Researcher: A lone tryptophan sits on a strand at this site, near a helix and a strand edge. The target is an alphaproteobacterial cytotoxic translational repressor from a toxin-antitoxin stability system, possibly just one domain of it.

Its sequence is: MQPKKAKAIMDAINKFAAAPNAKHNNVAALNNVSGGFRLRIGDWRASFTLDADAGDVDVFEISPRGGAYR

The starting design, a 94-residue minibinder, is: QYDIVAMTRFFIAAFERQASPAAKEELRDSTRRLRRLLDELEAAGETDDSSLSPEARREFRREFRIFAAAGIEVYMEDSGGKSFTLRFRYRLLQ

Predicted starting complex, target first:
């Protein structure tokens, strides 16, 4: 992953975290992770939990989008 | 499974944006060693957490333990060659 992609992912998470109640077409809540979300940007997806009151993001997955290999 | 190289590059980017200059200097050599490991894995196409060699797993454990000893919180769990789980927290910019 290029350094500019890591920055782009972080900026996207931070944008979501600044207004989590707004509409974000590239973010979905995770069904089985309390406070968890999955964000898509470019060729990448990131899964994290957000504690908006503490200002903490716990990232637990970064991976390429889709399963295009078959 | 997940892309451990991408995950670790994201961690380094978060650390460097938020850590004090003193913490970055203290962990400079460890960060350089991690980047070298990531470059080697990426060049070899071994970016999946389940494809890591025993040597690569030991290198990740070594460096993340150094970060933890310096107070930089990183959760890791090595499942004996089947997976290598990372989770790390960063603080929103404030």
């Amino acid at each position: 992953m290029q350094p500019k992609k890591a920055k782009a992912i972080m900026d996207a998470i931070n944008k979501f975290a600044a207004a989590p109640n707004a509409k974000h077409n590239n973010v979905a809540a995770l069904n089985n992770v309390s406070g968890g979300f999955r964000l898509r940007i470019g060729d990448w997806r990131a899964s994290f939990t957000l504690d908006a009151d503490a200002g903490d993001v716990d990232v637990f997955e970064i991976s390429p989008r889709g399963g295009a290999y078959r | 499974q997940y892309d451990i190289v991408a995950m670790t590059r994201f961690f380094i980017a978060a650390f460097e944006r938020q850590a004090s200059p003193a913490a970055k200097e203290e962990l400079r050599d460890s960060t350089r060693r991690l980047r070298r490991l990531l470059d080697e894995l990426e060049a070899a196409g071994e970016t999946d957490d389940s494809s890591l060699s025993p040597e690569a797993r030991r290198e990740f454990r070594r460096e993340f333990r150094i970060f933890a000893a310096a107070g930089i919180e990183v959760y890791m769990e090595d499942s004996g060659g089947k997976s290598f789980t990372l989770r790390f927290r960063y603080r929103l910019l404030q």

How do they meet?

Modeller: The binder's first helix lies against the target's Trp44, Ile62 and N-terminal helix, while its second strand pairs with the target strand around Val57 and Val59. The structures and every gain or loss in binding are computed predictions, with no measurement to confirm them. Each substitution is made in the working design, the best so far, and compared with it.

Researcher: What does Arg89Glu do, in the binder's second strand?

Modeller: It is expected to hurt badly. Arg89 forms salt bridges with the target's Asp56 and Asp58, and with glutamate there is no reliable pose. An acid facing two acids probably turns attraction into repulsion.

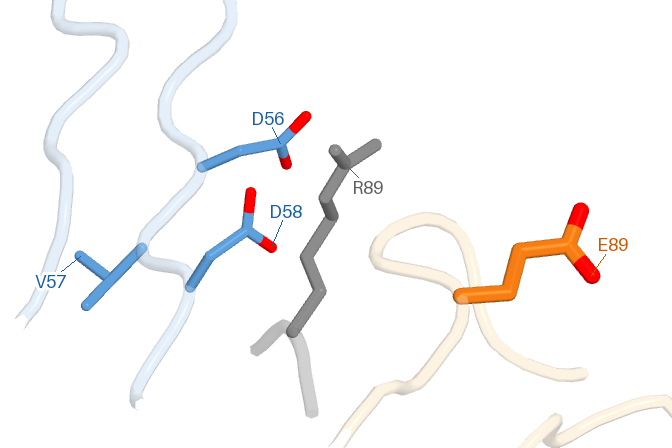
Arg89Glu laid onto the earlier pose by target Asp56, Val57 and Asp58, with the old side chain gray, the new one orange and target residues blue. The close-ups each come from a single predicted structure, whose polar contacts are dashed; some don't hold up in repeat predictions, and the text doesn't count them.

Researcher: And Tyr2Trp, in the binder's opening loop?

Modeller: That should hurt, according to the prediction. Tyr2 only grazes the target's Ile62, yet the tryptophan design cannot be placed with confidence. So faint a contact does not explain the loss.

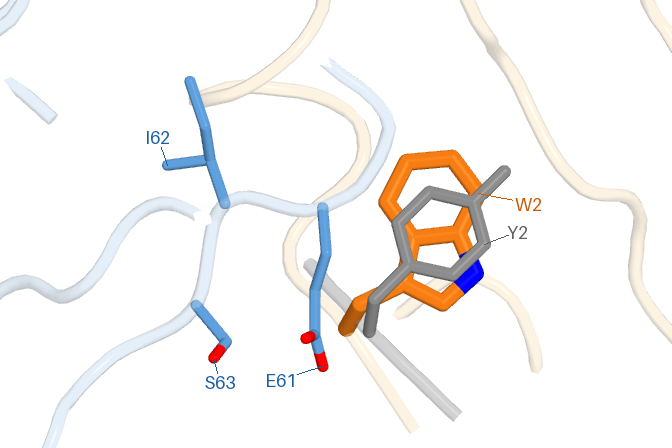
Tyr2Trp beside target Glu61, Ile62 and Ser63.

Researcher: How does Ala13Val fare, in the first helix?

Modeller: It is expected to help, and becomes part of the working design. Alanine hardly reaches the target's Ala6 and Met10, whereas valine rests against its Ala6 and Lys7. The extra methyl groups plausibly fill space between the helices. Binder Arg17 also loses a close approach to the like-charged target Lys7, though binder Arg89 gives up its salt bridge to target Asp56.

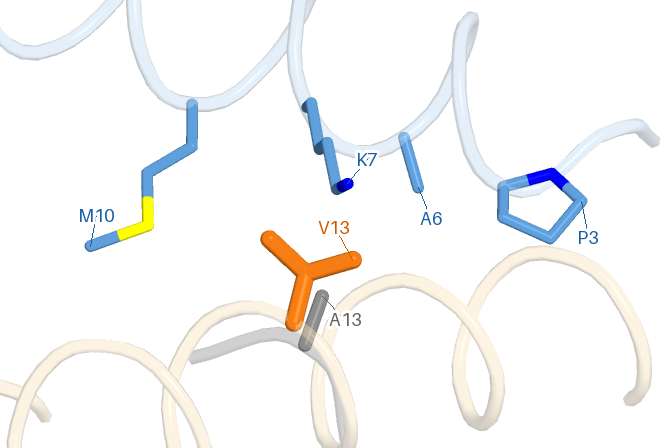
Ala13Val with target Pro3, Ala6, Lys7 and Met10.

Researcher: What about Tyr90Leu, in the second strand?

Modeller: Expect it to hurt severely. Tyr90 lies against the target's Met10 and Val57, hydrogen-bonds to its Asn14 and pairs backbones with Val57. Leucine holds no lasting contact, and the binder shifts position. A shorter side chain without a hydroxyl apparently cannot link the target's strand and helix.

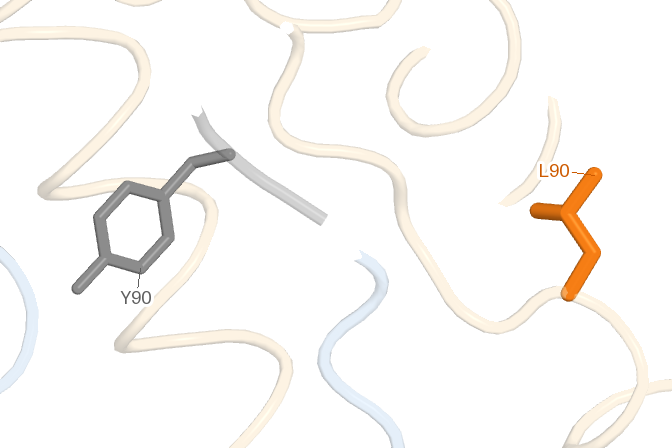
Tyr90Leu, with the old binder laid onto the new pose and no target residue near enough to draw.

Researcher: What happens with Arg17Lys, further along the first helix?

Modeller: It is predicted to hurt. Both side chains touch the target's Met10 and form a salt bridge with its Asp11, so the contacts leave the difference unexplained. Arginine's longer reach and broader charged group may suit the spot better.

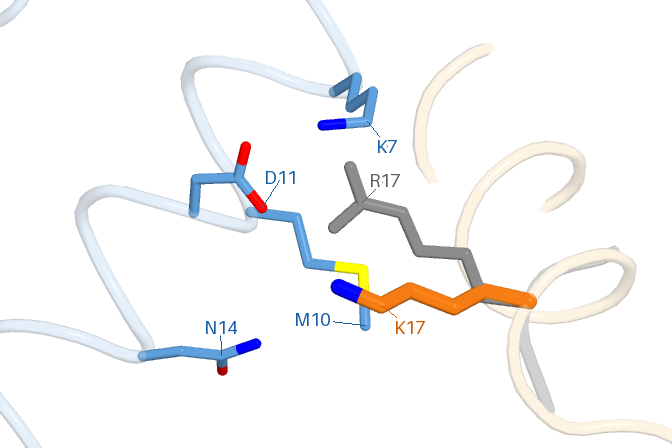
Arg17Lys near target Lys7, Met10, Asp11 and Asn14.

Researcher: And Ala6Leu, early in the same helix?

Modeller: This substitution is expected to hurt. Binder Ala6 nestles among the target's Met1, Trp44 and Ile62. Leucine keeps the latter two but trades Met1 for target Ala6, and binder Arg9 and Glu42 both lose their hydrogen bonds to the Met1 backbone. The added bulk may displace the target's N-terminus.

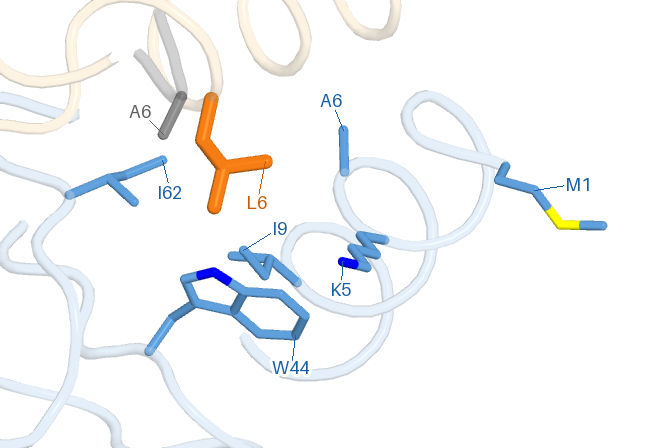
Ala6Leu among target Met1, Ala6, Trp44 and Ile62.

Researcher: Its neighbour in the helix is a methionine. What does Met7Ala do?

Modeller: The expectation is that it hurts. Met7 stretches across the target's Val59, Phe60, Glu61 and Ile62, while alanine reaches only Ile62. Binder Asp3 also loses its contact with target Trp44 and its backbone hydrogen bond to Ile62. The long nonpolar side chain seems to steady this whole end of the interface.

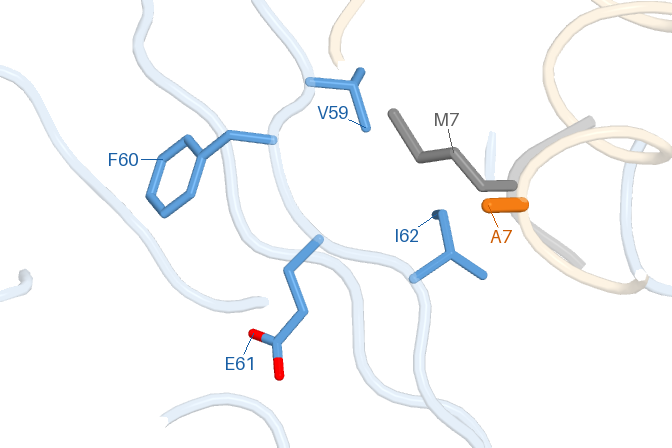
Met7Ala against target Val59, Phe60, Glu61 and Ile62.

Researcher: How about Gln1Met, at the binder's tip?

Modeller: No real change is expected, so the working design keeps glutamine. Either residue merely brushes the target's Glu61, which presumably leaves a more hydrophobic side chain little to bury.

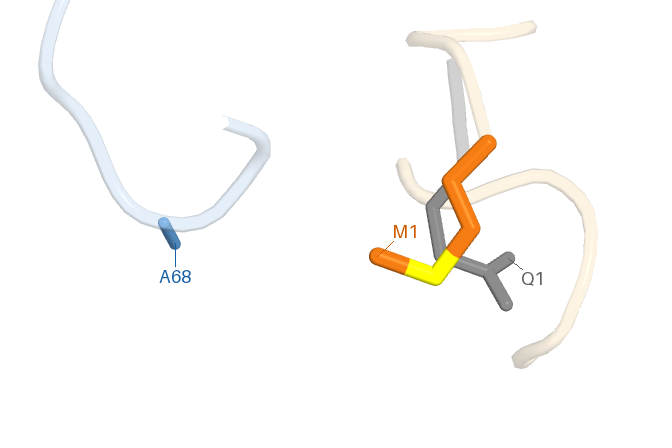
Gln1Met near target Ala68.

Researcher: What is the outlook for Phe10His, midway along the first helix?

Modeller: It is expected to hurt greatly. Phe10 sits in a hydrophobic patch made of the target's Ile9, Met10, Ile13, Val59 and Ile62, and histidine yields no dependable pose. Burying its polar ring nitrogens without hydrogen-bond partners is probably costly.

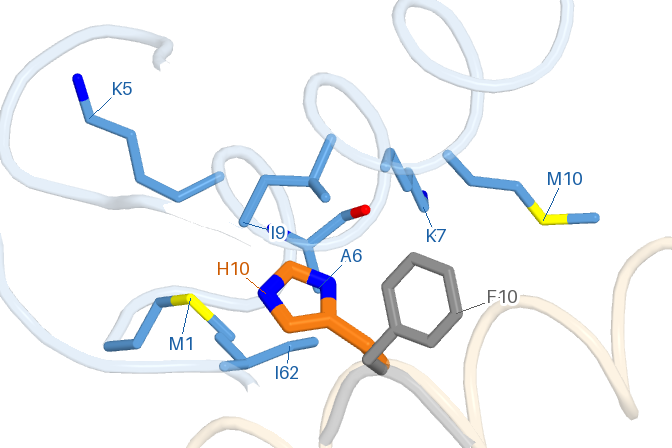
Phe10His laid onto the earlier pose, with target Ala6, Ile9, Met10 and Ile62.

Researcher: And Arg9Leu, one position earlier?

Modeller: That is expected to help a great deal, and it joins Val13 in the working design. Arg9 touches the target's Met1 and hydrogen-bonds to its backbone. Leucine gives up that bond but lies against target Met1, Pro3 and Ala6. These side chains are all nonpolar, so covering them with leucine likely outweighs one hydrogen bond from a flexible, charged residue.

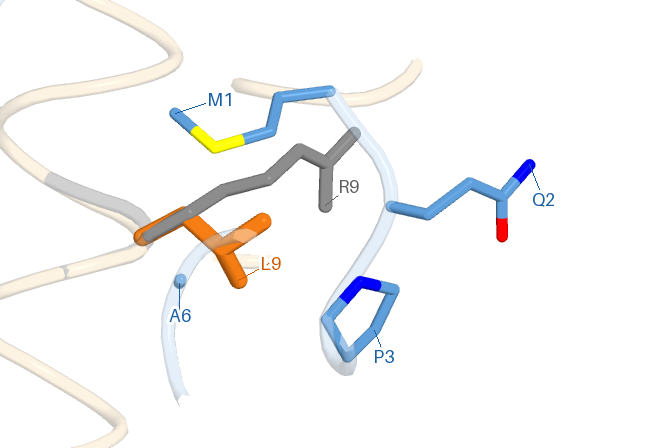
Arg9Leu beside target Met1, Gln2, Pro3 and Ala6.

Researcher: What does Met7Ser do in that background?

Modeller: It is predicted to hurt heavily. Methionine's coverage of the target from Val59 to Ile62 shrinks to a glancing touch on Ile62, and binder Asp3 again loses its backbone hydrogen bond. Serine is short like alanine and polar too, which probably makes it a poor cover for this surface.

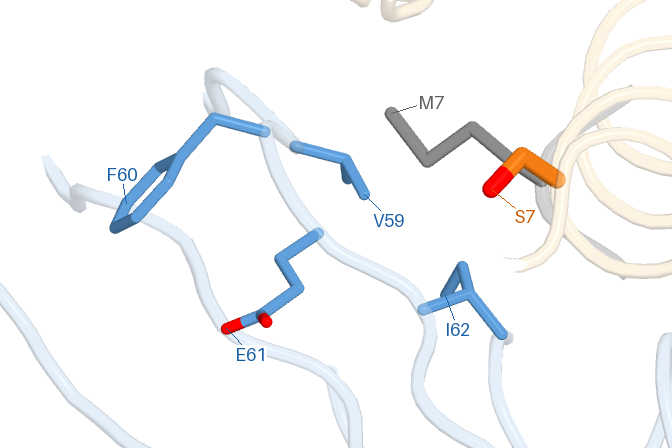
Met7Ser by target Val59, Phe60, Glu61 and Ile62.

Researcher: And Met7Tyr?

Modeller: Tyrosine is also expected to hurt a lot. It touches the target's Val59, Phe60 and Ile62 and adds a hydrogen bond to the Val59 backbone. However, it loses target Glu61, and binder Ala6 comes away from Ile62. Taken with alanine and serine, this suggests the position needs both length and flexibility, which a rigid ring cannot supply.

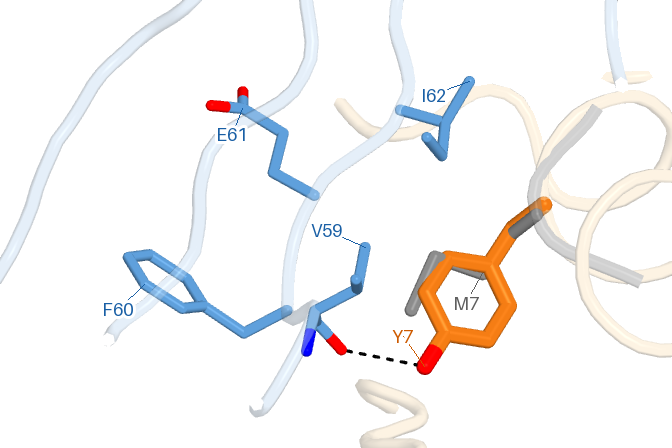
Met7Tyr alongside target Val59, Phe60, Glu61 and Ile62.

Researcher: How does Arg17Lys fare with Leu9 present?

Modeller: Here it is expected to hurt sharply. Arg17 now touches the target's Lys7 as well as Met10, and pairs with its Asp11. Lysine retains Met10 and the salt bridge but misses Lys7. That small difference hardly accounts for the size of the loss, but both lysine designs suggest that positive charge alone is insufficient.

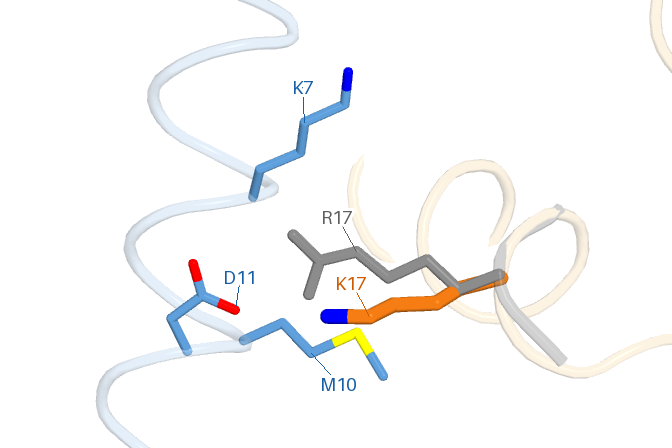
Arg17Lys with target Lys7, Met10 and Asp11.

Researcher: What about Asp3Arg, in the opening loop?

Modeller: The prediction is that it hurts badly. Asp3 rests on the target's Trp44 and makes a backbone hydrogen bond with its Ile62. Arginine loses both and only skims target Glu61 and Ile62. Although that glutamate could complement its charge, the long side chain seems to unseat the loop.

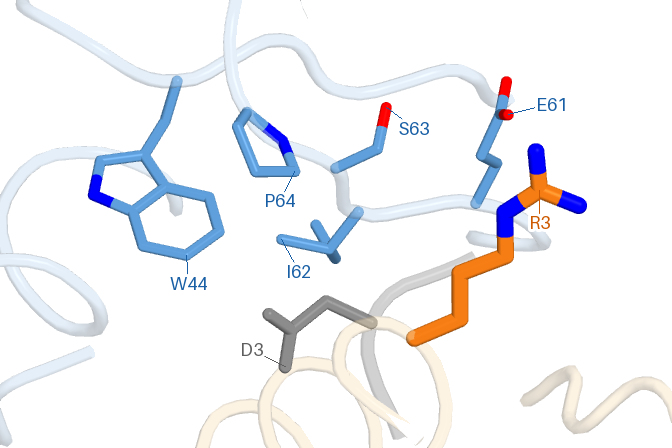
Asp3Arg near target Trp44, Glu61, Ile62, Ser63 and Pro64.

Researcher: And Arg89Asp, back on the strand?

Modeller: It is expected to hurt severely. In the working design, Arg89 touches the target's Asp56 and Asp58 and forms a salt bridge with the latter. Aspartate, like glutamate, leaves no trustworthy pose. Two acids of different length behaving alike point to charge repulsion.

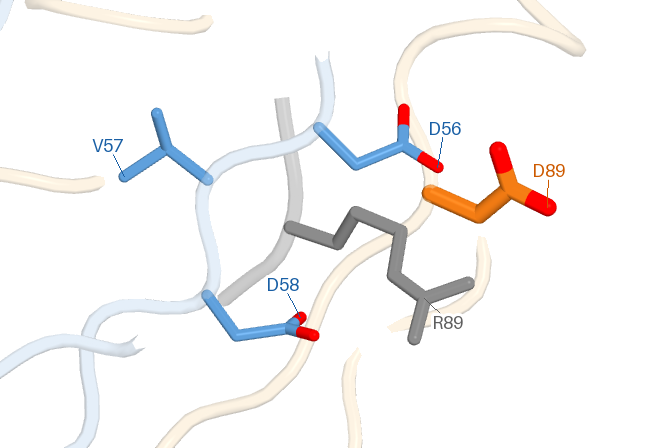
Arg89Asp laid onto the earlier pose by target Asp56, Val57 and Asp58.

Researcher: What comes of Phe10Val?

Modeller: Valine is expected to help, and the working design takes it on. It keeps phenylalanine's contacts with the target's Ile9 and Ile62 and adds target Ala6, while losing Met10, Ile13 and Val59. Binder Val13 now reaches target Met10, Phe88 meets target Val59, and Arg87 gains a salt bridge with target Asp58, though Leu9 loses some packing. A smaller side chain may let its neighbours settle in. Set beside histidine, it suggests that nonpolar character matters more here than a ring.

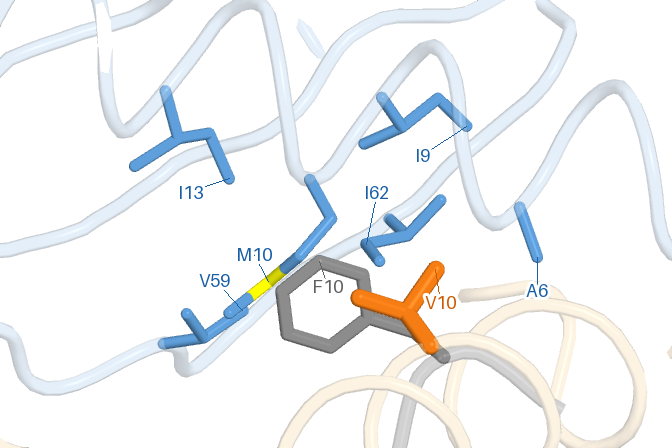
Phe10Val among target Ala6, Ile9, Met10, Ile13, Val59 and Ile62.

Researcher: What does Tyr90Arg do?

Modeller: Expect it to hurt substantially. Arginine keeps the backbone pairing with the target's Val57, still touches Val57 and Asn14, and adds a hydrogen bond to the target Gly55 backbone. But tyrosine's contact with Met10 and its hydrogen bond to Asn14 both disappear. Leucine loses those too, so a ring tipped with a hydroxyl seems to be what fits.

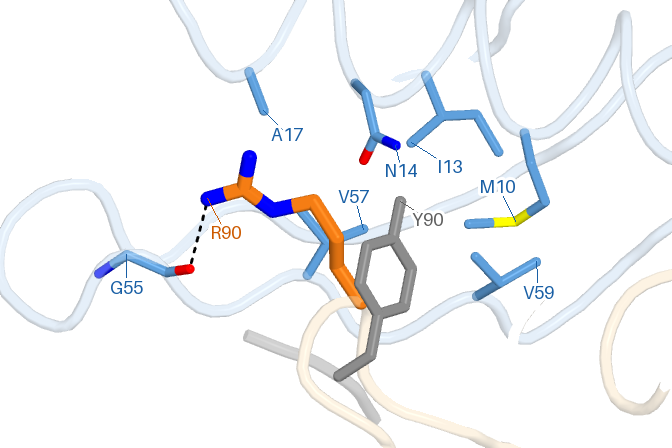
Tyr90Arg with target Met10, Asn14, Gly55 and Val57.

Researcher: And Arg17Tyr?

Modeller: That is expected to hurt by a wide margin. Arginine's salt bridge with the target's Asp11 goes, and tyrosine finds no stable contact in its place. Alongside the lysine designs, this implies that both the charge and the shape of arginine count.

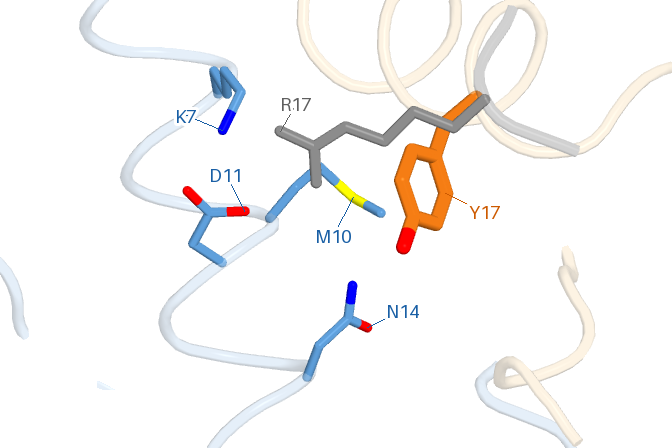
Arg17Tyr near target Lys7, Met10, Asp11 and Asn14.

Researcher: Which design is best overall?

Modeller: The one carrying Ala13Val, Arg9Leu and Phe10Val, all in the first helix. Its interface is modelled with confidence, and it is predicted to bind far better than the starting design.

Its sequence is: QYDIVAMTLVFIVAFERQASPAAKEELRDSTRRLRRLLDELEAAGETDDSSLSPEARREFRREFRIFAAAGIEVYMEDSGGKSFTLRFRYRLLQ

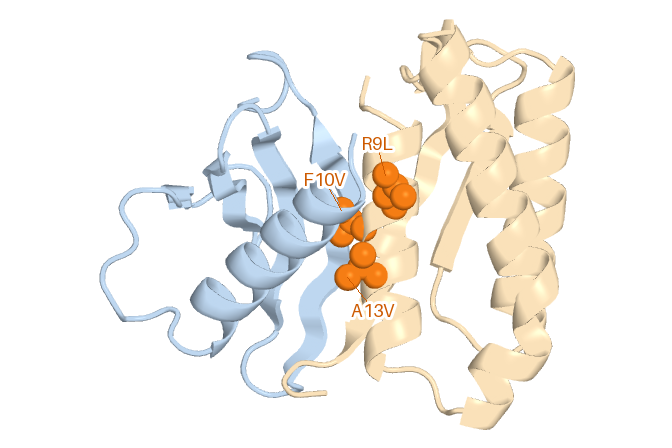
The whole final complex, with the target pale blue, the binder pale orange and the side chains that differ from the start as orange spheres.

Researcher: So what does this target want from a binder?

Modeller: The predictions favor a closely fitted nonpolar helix face. On the binder, that means small alanine at 6 by the target's Trp44, flexible methionine at 7 along its strand, leucine at 9 against its Met1, and compact valines at 10 and 13 against its helix. Binder Asp3 holds the adjoining loop to target Trp44 and Ile62, and Arg17 pairs with target Asp11.

They also favor backbone pairing of binder Phe88, Tyr90 and Leu92 with target Val59, Val57 and Gly55, with Tyr90 reaching across to the target's Met10 and Asn14. Arginines at binder positions 87 and 89 complement the target's acidic Asp58 and Asp56.

The changes they disfavor in the binder are acids at 89, a polar ring at 10, short side chains or a rigid ring at 7, and extra bulk at 2, 3 or 6. Tyr90 and Arg17 look best left in place, even when the alternative has similar chemistry or offers a new hydrogen bond.